Interviewer: The target is a DUF306 domain-containing protein from Pseudomonadota, with this sequence: MDFQSFLANGQVSVAFGTTYEALPEGFKTIRRHDIDKASGAFALYPDGIELLFEDGRLCLVQYEIARLGTLRLAGNIITGRTSLQDFKGYLDALRISYTECTQDDQQILVTTQHVKIYFENGMFATALKSW

The starting binder is a nanobody, numbered sequentially rather than by an antibody scheme: ELQLVESGGGLVQAGGSLTVSCAASGRISSISLLGWSRQAPGKERELVAGITKRGYALTADSVKGRFTISRDNAKNTLYLQMNSLKPEDTAMYYCAASKESRWYALSEDEADYWGQGTQVTVSG

Modelled complex:
Amino acid sequence: MDFQSFLANGQVSVAFGTTYEALPEGFKTIRRHDIDKASGAFALYPDGIELLFEDGRLCLVQYEIARLGTLRLAGNIITGRTSLQDFKGYLDALRISYTECTQDDQQILVTTQHVKIYFENGMFATALKSW
Amino acid sequence: ELQLVESGGGLVQAGGSLTVSCAASGRISSISLLGWSRQAPGKERELVAGITKRGYALTADSVKGRFTISRDNAKNTLYLQMNSLKPEDTAMYYCAASKESRWYALSEDEADYWGQGTQVTVSG
Repeated sequence: MDFQSFLANGQVSVAFGTTYEALPEGFKTIRRHDIDKASGAFALYPDGIELLFEDGRLCLVQYEIARLGTLRLAGNIITGRTSLQDFKGYLDALRISYTECTQDDQQILVTTQHVKIYFENGMFATALKSW
Repeated sequence: ELQLVESGGGLVQAGGSLTVSCAASGRISSISLLGWSRQAPGKERELVAGITKRGYALTADSVKGRFTISRDNAKNTLYLQMNSLKPEDTAMYYCAASKESRWYALSEDEADYWGQGTQVTVSG
């Protein structure tokens, strides 16, 4: 599941709202981490990417850099040391539109596809979208 | 090392409300996942609710619509508002914290930090 495509399109290879039963076969070999079976809350971590399910349906996708180590964007290596300024430059080079806001001590870029990109102390932390 | 101290437990009548709190010895703004678990006598510990530092919350089906989790990063405090309490809610309530955002850490007793617990007893 490509990080650049996630930022640009707001989706991975699996659509939001997809049930576990409807997942491609390759996802069904990944360890399922049940959080609350009665409400259908569980997570999968394909290649370290978080897929969170509620009511049995995909509702959150997260690329957390502390878990993933490195990512690629616009031909560049992205790490937990990638600055907000550099990240903006990469989005601009890819023509991915975004707005910027601040919440608590976190700077956030929000793409037009509703991906939220969080920075802590000016450095990339995570990119996520919830449905 | 983060220390967690629960408070606010007590005896309450069925149908009543109670707020339990968890005070942290350090900043919780850097803590990826905070949550509440509970353990009733003779039962296994179960997840009640969790909340990420991004504000995304999950609640267990058994308490959905009745319990609300919140975090106040400025006060380094986690809250659980419990409404419409039932005798089945009687348990020791534990605050938990994980530096990692993996939800199953709270449900699998894999959290990095745990409080000592506060007793909630629902009569009736």

Designer: Every structure and outcome here comes from computational prediction, and none is measured.

Interviewer: Does D109G make the nanobody a weaker predicted binder?

Designer: A stronger one, in fact, and it becomes the running best. Neither aspartate nor glycine at this CDR3 position keeps contact with the target. Nearby, binder S107 gains packing against target I35, so the benefit may come indirectly, through the loop's shape.

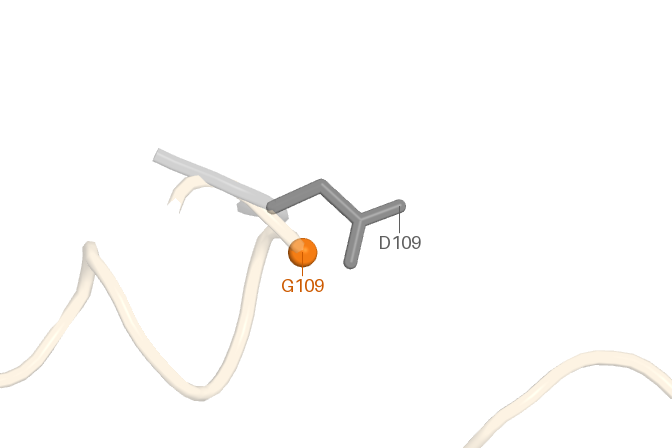
D109G, with no target residue near enough to draw; close-ups show old side chains in gray, new ones in orange and target residues in blue. Dashes in these pictures mark polar contacts in a single prediction; the text goes by what most predictions agree on, which may be fewer bonds.

Interviewer: With W103I added, is the binder expected to hold on more firmly?

Designer: Yes, the predicted hold is firmer, and the mutation carries forward. The CDR3 tryptophan rests against target I35 and L52. Isoleucine keeps L52, packs against target E50, and makes backbone hydrogen bonds with target Y45 and E50. Perhaps the smaller side chain lets the backbone approach.

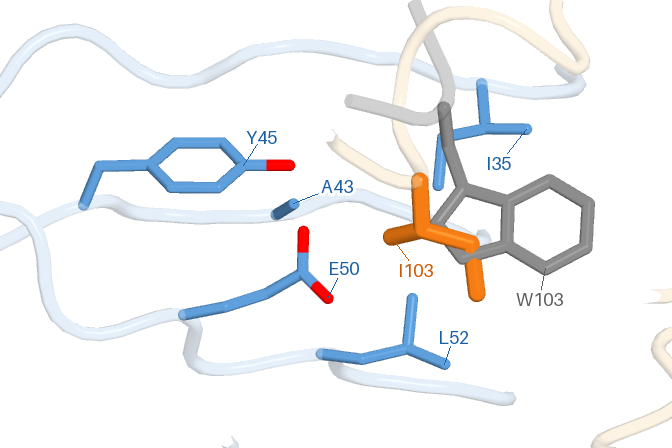
W103I with target I35, Y45, E50 and L52.

Interviewer: Does the L58E candidate outperform the running best?

Designer: No, it is predicted to underperform badly. In CDR2, leucine lies against target I35, A41 and E54. With glutamate, the binder cannot be placed reliably. A negative charge plausibly suits neither the hydrophobic neighbours nor the acidic one.

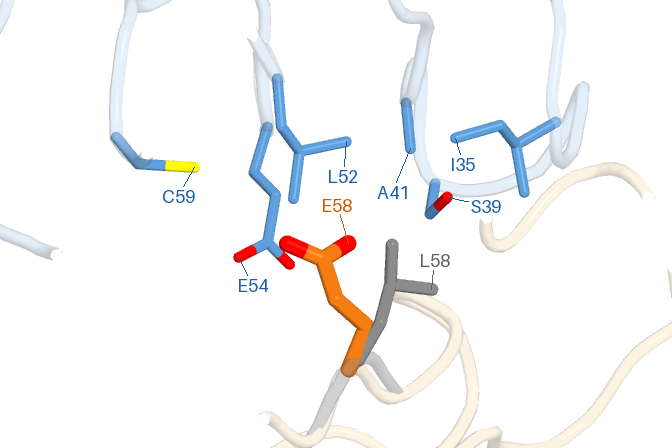
L58E laid onto the earlier pose, with target I35, A41, L52 and E54.

Interviewer: Does S98L weaken predicted binding?

Designer: Yes, greatly, so the running best stands. This CDR3 serine has no stable contact with the target, and the leucine candidate has no trustworthy bound arrangement. The contacts do not explain the drop.

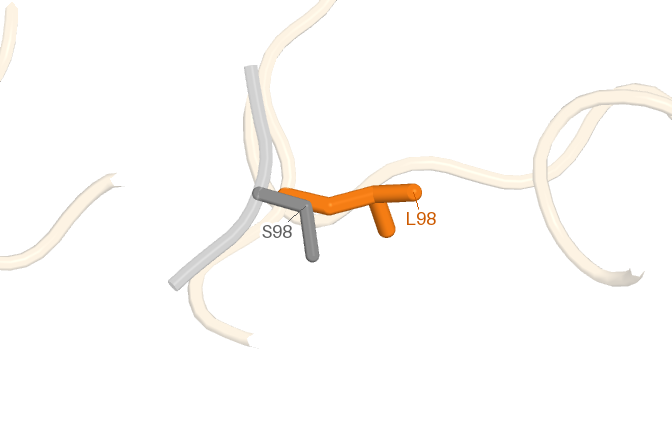
S98L laid onto the earlier pose, with no target residue near enough to draw.

Interviewer: Would R54V, A57R, S98L and I103W together give a firmer modelled grip?

Designer: Yes, firmer in the prediction, and all four join D109G in the running best. In CDR2, valine keeps arginine's packing against target Y118 and L128 but gives up its other contacts, including a salt bridge to target E120. Binder position 57 still only grazes target E54, L98 has no lasting contact, and the restored W103 returns to target I35 and L52. Binder S32 gains a hydrogen bond to target E64. No single mutation can take the credit, and the earlier results at 98 and 103 suggest that context matters.

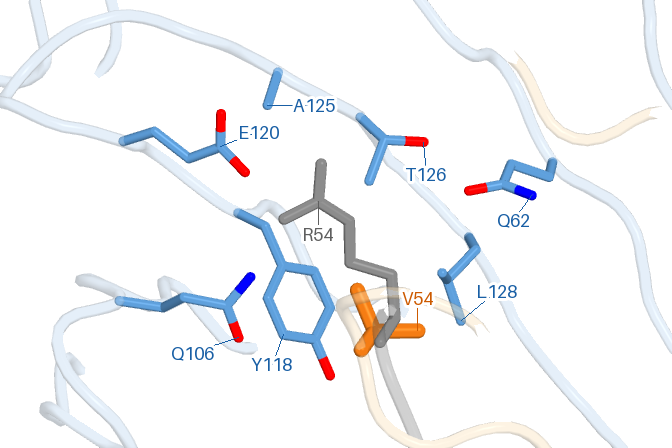
R54V with target Q106, Y118, E120, T126 and L128.

Interviewer: Is it fair to say that combining K53I, L58W, S101D and R102K beats that design?

Designer: No, the prediction puts it far behind, with no reliable placement. In the running best, binder K53 forms a salt bridge with target E120, L58 packs against target I35 and E54, and S101 hydrogen-bonds to target E50, while R102 makes only glancing contact. Aspartate beside E50 could be repelled, but these four effects cannot be separated.

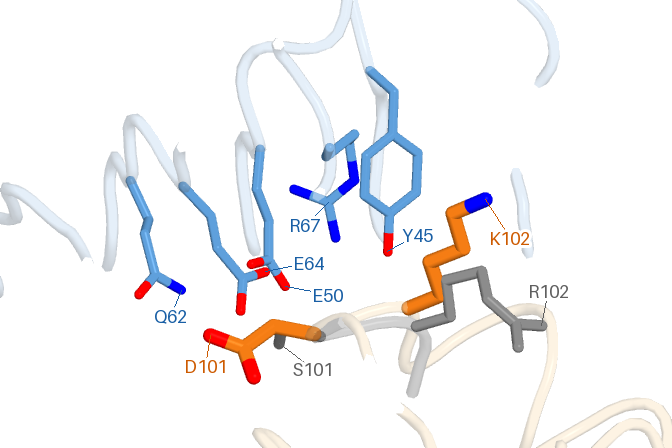
S101D and R102K laid onto the earlier pose, with target Y45, E50, E64 and R67.

Interviewer: Is S30N expected to make a weaker binder?

Designer: Not weaker, just about equivalent in the prediction, and it is not kept. This CDR1 serine only brushes target E120, and asparagine finds no steady partner. Binder K53 loses its backbone hydrogen bond with target Q106 at little apparent cost.

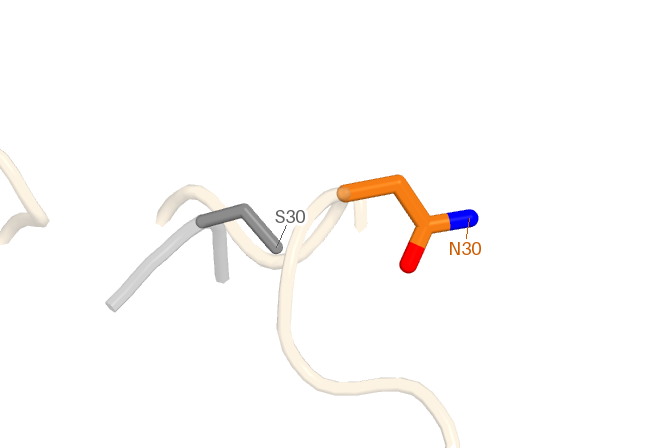
S30N with the old binder laid onto the new pose and no target residue near enough to draw.

Interviewer: With T52N, V54Y, R57K and S101G, would the predicted hold be firmer?

Designer: No, much less firm. Binder positions 52 and 57 make little or no contact either way. Tyrosine at 54 spreads across target Q106, Y118, T126 and L128 and hydrogen-bonds to E120. Glycine at 101, however, loses the bonds to target E50 and E64. Extra contacts in one loop do not guarantee a better design.

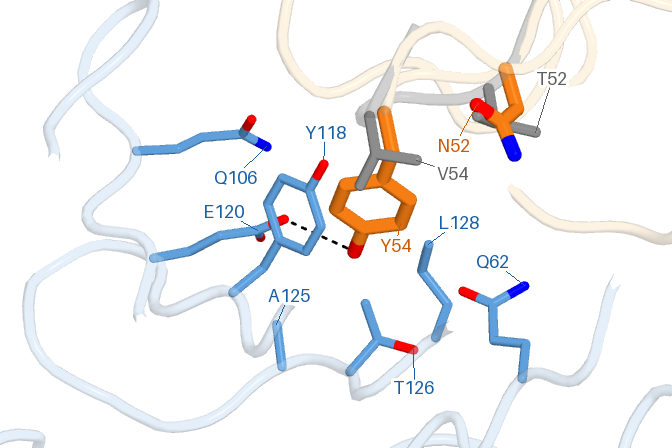
V54Y and T52N with target Q106, Y118, E120, T126 and L128.

Interviewer: Does S101G alone outperform the running best?

Designer: No, it is predicted to fall far short. This CDR3 serine hydrogen-bonds to target E50 and makes backbone bonds with target E64 and R67; glycine merely grazes R67. Losing the hydroxyl and loosening the backbone probably both matter. This mutation could be enough to account for the previous candidate's decline.

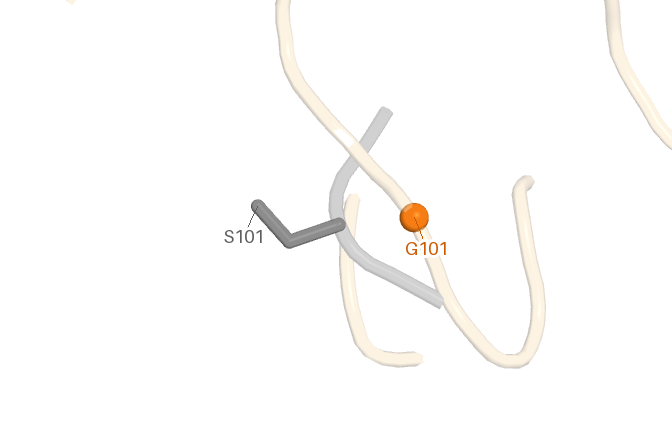
S101G with the old binder laid onto the new pose and no target residue near enough to draw.

Interviewer: Can you tell me whether Y56F weakens modelled binding?

Designer: Yes, it gives a weaker predicted binder. Phenylalanine preserves this CDR2 tyrosine's packing against target L52 and L60, but lacks the hydroxyl that bonds to target E54. Packing also shifts elsewhere, with binder W103 losing target L52. The hydroxyl appears to help seat the interface.

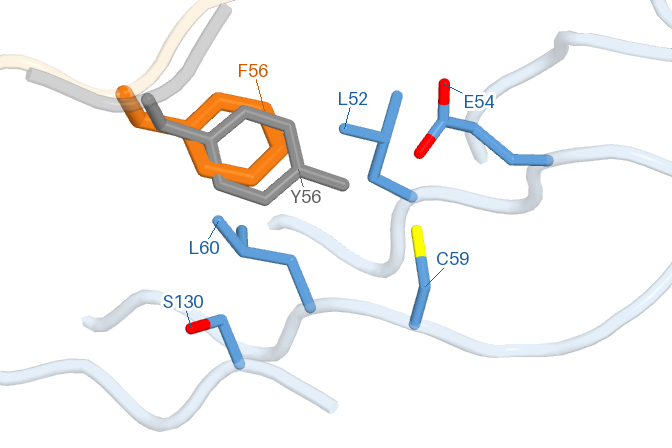
Y56F with target L52, E54 and L60.

Interviewer: Would Y104T tighten the predicted hold?

Designer: No, it loosens it considerably. The CDR3 tyrosine lies against target H33 and Y45. Threonine touches H33 and target I35 but loses Y45, and neighbouring binder W103 loses target L52. A short side chain seems unable to span the surface that the ring covers.

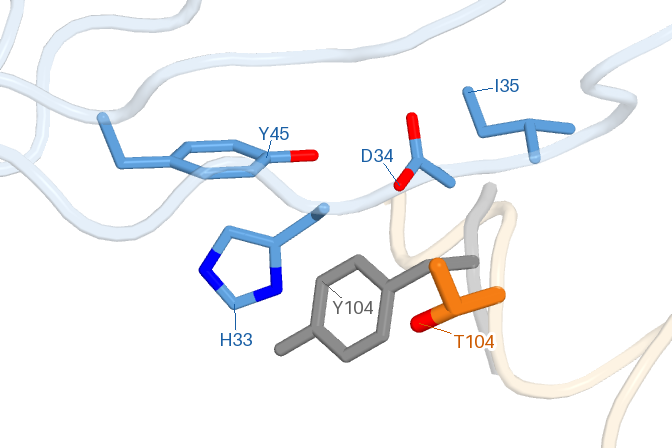
Y104T with target H33, D34, I35 and Y45.

Interviewer: Does S101Y come out ahead of the running best?

Designer: No, it is computed to be far behind. Tyrosine packs against target Q62, E64 and T126 and keeps the backbone bond with target R67, but the hydrogen bonds to target E50 and E64 disappear. Taken with glycine, this suggests that the site favors a hydroxyl on a short side chain.

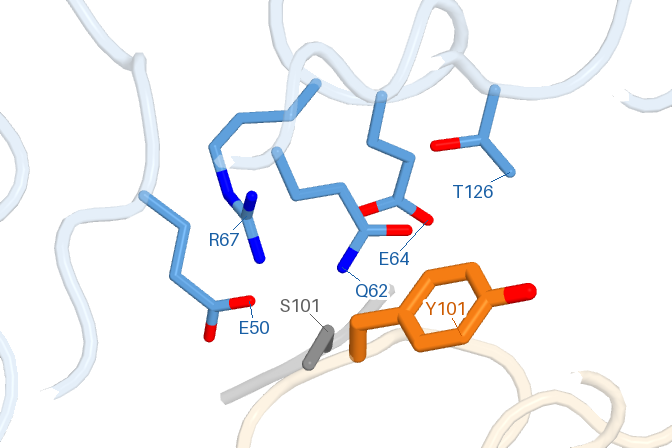
S101Y with target E50, Q62, E64, R67 and T126.

Interviewer: Is the R102L candidate a weaker predicted binder?

Designer: Yes, much weaker. The CDR3 arginine only skims target Y45 and R67, whereas leucine packs against Y45. Yet binder S101 loses its bond to target E50, and binder S107 its bond to the backbone of target I35. Arginine may matter mainly by supporting the loop's shape.

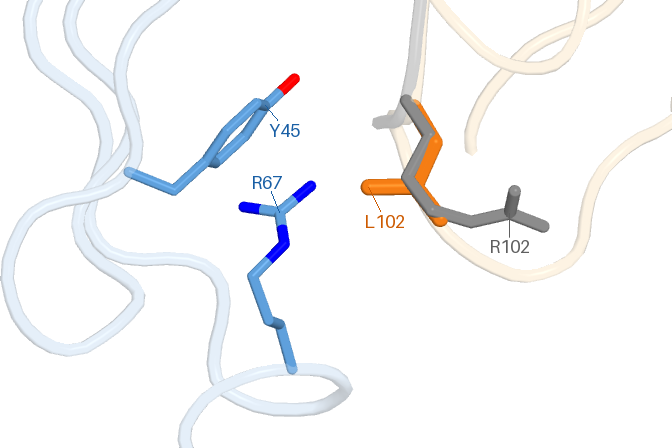
R102L with target Y45 and R67.

Interviewer: With Y56V, is the binder expected to grip more firmly?

Designer: No, less firmly in the prediction. Valine keeps target L60 but loses both the packing against target L52 and the hydrogen bond to target E54. Phenylalanine lacks that bond too, which strengthens the inference that it contributes.

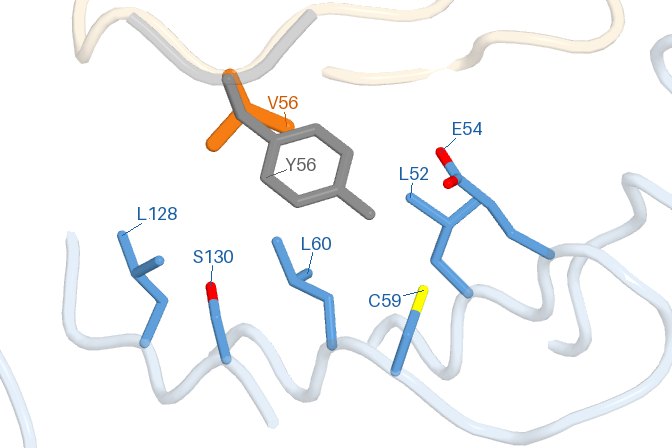
Y56V with target L52, E54 and L60.

Interviewer: Do V54Y, R57K, S101G and E108T together outperform the running best?

Designer: No, they underperform by a wide predicted margin. Tyrosine again adds packing and a bond to target E120, binder K57 hardly reaches target E54, and CDR3 position 108 has no stable contact before or after. Glycine again loses the hydrogen bonds at 101. Since S101G accompanies V54Y both times, tyrosine's own effect is unresolved.

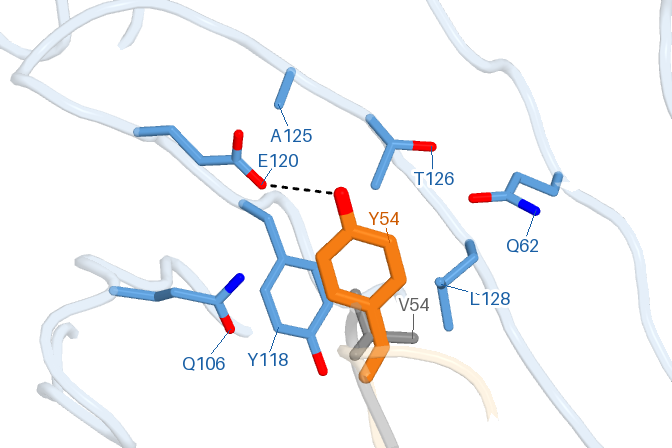
V54Y with target Q106, Y118, E120, T126 and L128.

Interviewer: Does V54G reduce the expected binding strength?

Designer: Yes, sharply. Valine sits against target Y118 and L128, which glycine scarcely reaches. Binder L58 also loses its packing against target I35 and E54. A side chain at 54 probably both covers this hydrophobic patch and steadies CDR2.

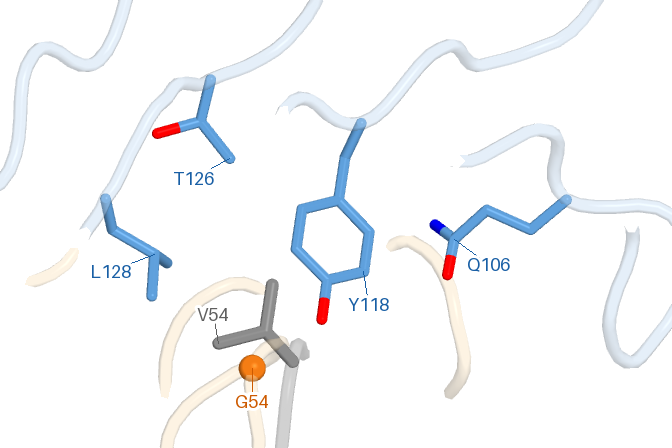
V54G with target Q106, Y118, T126 and L128.

Interviewer: Would R102Y give a firmer modelled hold?

Designer: No, the predicted hold is less firm. Tyrosine turns arginine's glancing contacts into packing against target Y45 and R67, plus a hydrogen bond to R67. Binder S101 gains bonds to target E64 and R67 but loses the one to target E50. Leucine at 102 costs that same bond, suggesting it is hard to replace.

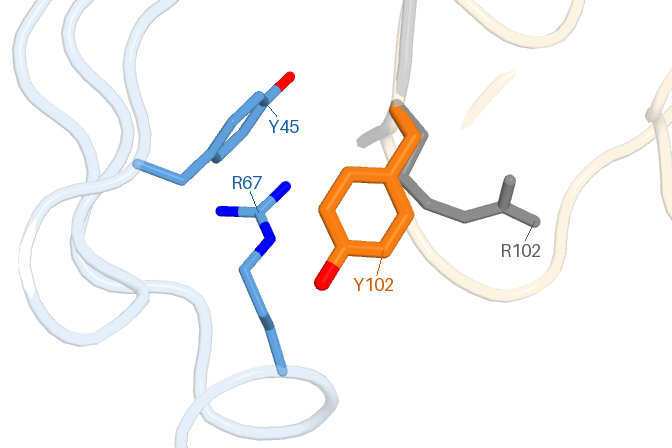
R102Y with target Y45 and R67.

Interviewer: Does a candidate with K99I, E100Q, R102L and Y104V surpass the running best?

Designer: No, it is predicted to do far worse. Within CDR3, position 99 loses its faint contacts, and glutamine at 100 trades a salt bridge with target R67 for packing against target A66. Position 102 still makes only light contact, valine at 104 loses target Y45, and binder S101 loses its bond to target E50. R102L is harmful alone, but the others' shares are unknown.

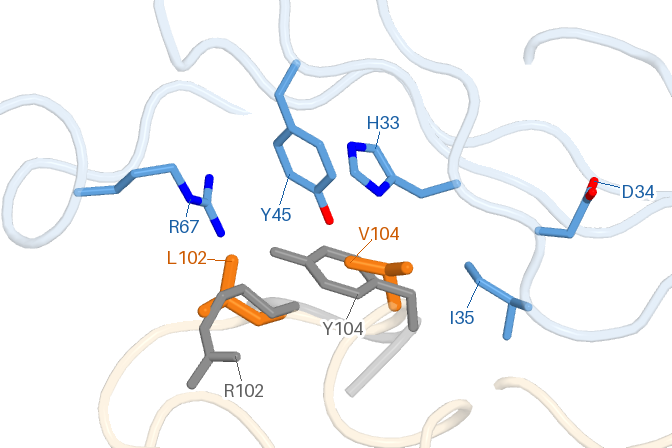
Y104V and R102L with target H33, I35, Y45 and R67.

Interviewer: Which design is best overall?

Designer: The one carrying R54V, A57R, S98L and D109G, with tryptophan back at 103. It ranks far above the start, and its interface is predicted with confidence. Its sequence is: ELQLVESGGGLVQAGGSLTVSCAASGRISSISLLGWSRQAPGKERELVAGITKVGYRLTADSVKGRFTISRDNAKNTLYLQMNSLKPEDTAMYYCAALKESRWYALSEGEADYWGQGTQVTVSG

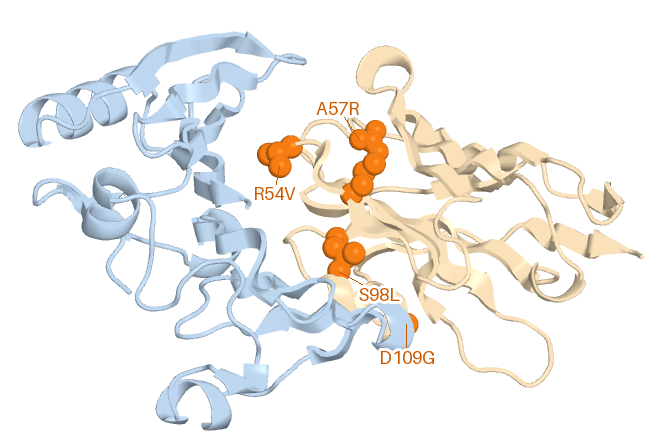
The whole final complex, with the target pale blue, the binder pale orange and side chains that differ from the start as orange spheres.

Interviewer: What does this target want from a binder?

Designer: In CDR2, the predictions favor hydrophobic packing with a few polar links: valine at 54 against target Y118 and L128, tyrosine at 56 covering target L52 and L60 while bonding to E54, and leucine at 58 against target I35.

In CDR3, they favor a small serine at 101 bonding to target E50, arginine beside it at 102, and an aromatic tyrosine at 104 spanning target H33 and Y45. Position 103 suits a hydrophobic side chain against target L52, with tryptophan in the best design and isoleucine preferred in an earlier background. Glycine is favored over aspartate at 109. Salt bridges from binder K53 to target E120 and binder E100 to target R67 add to the interface, though neither is tested alone.

The predictions argue against glycine at 54 or 101, an acid at 58, bulk at 101, removing the hydroxyl at 56 or shrinking the side chain at 104. They also disfavor leucine or tyrosine at 102, where added packing comes with the loss of the neighbouring serine's bond to target E50.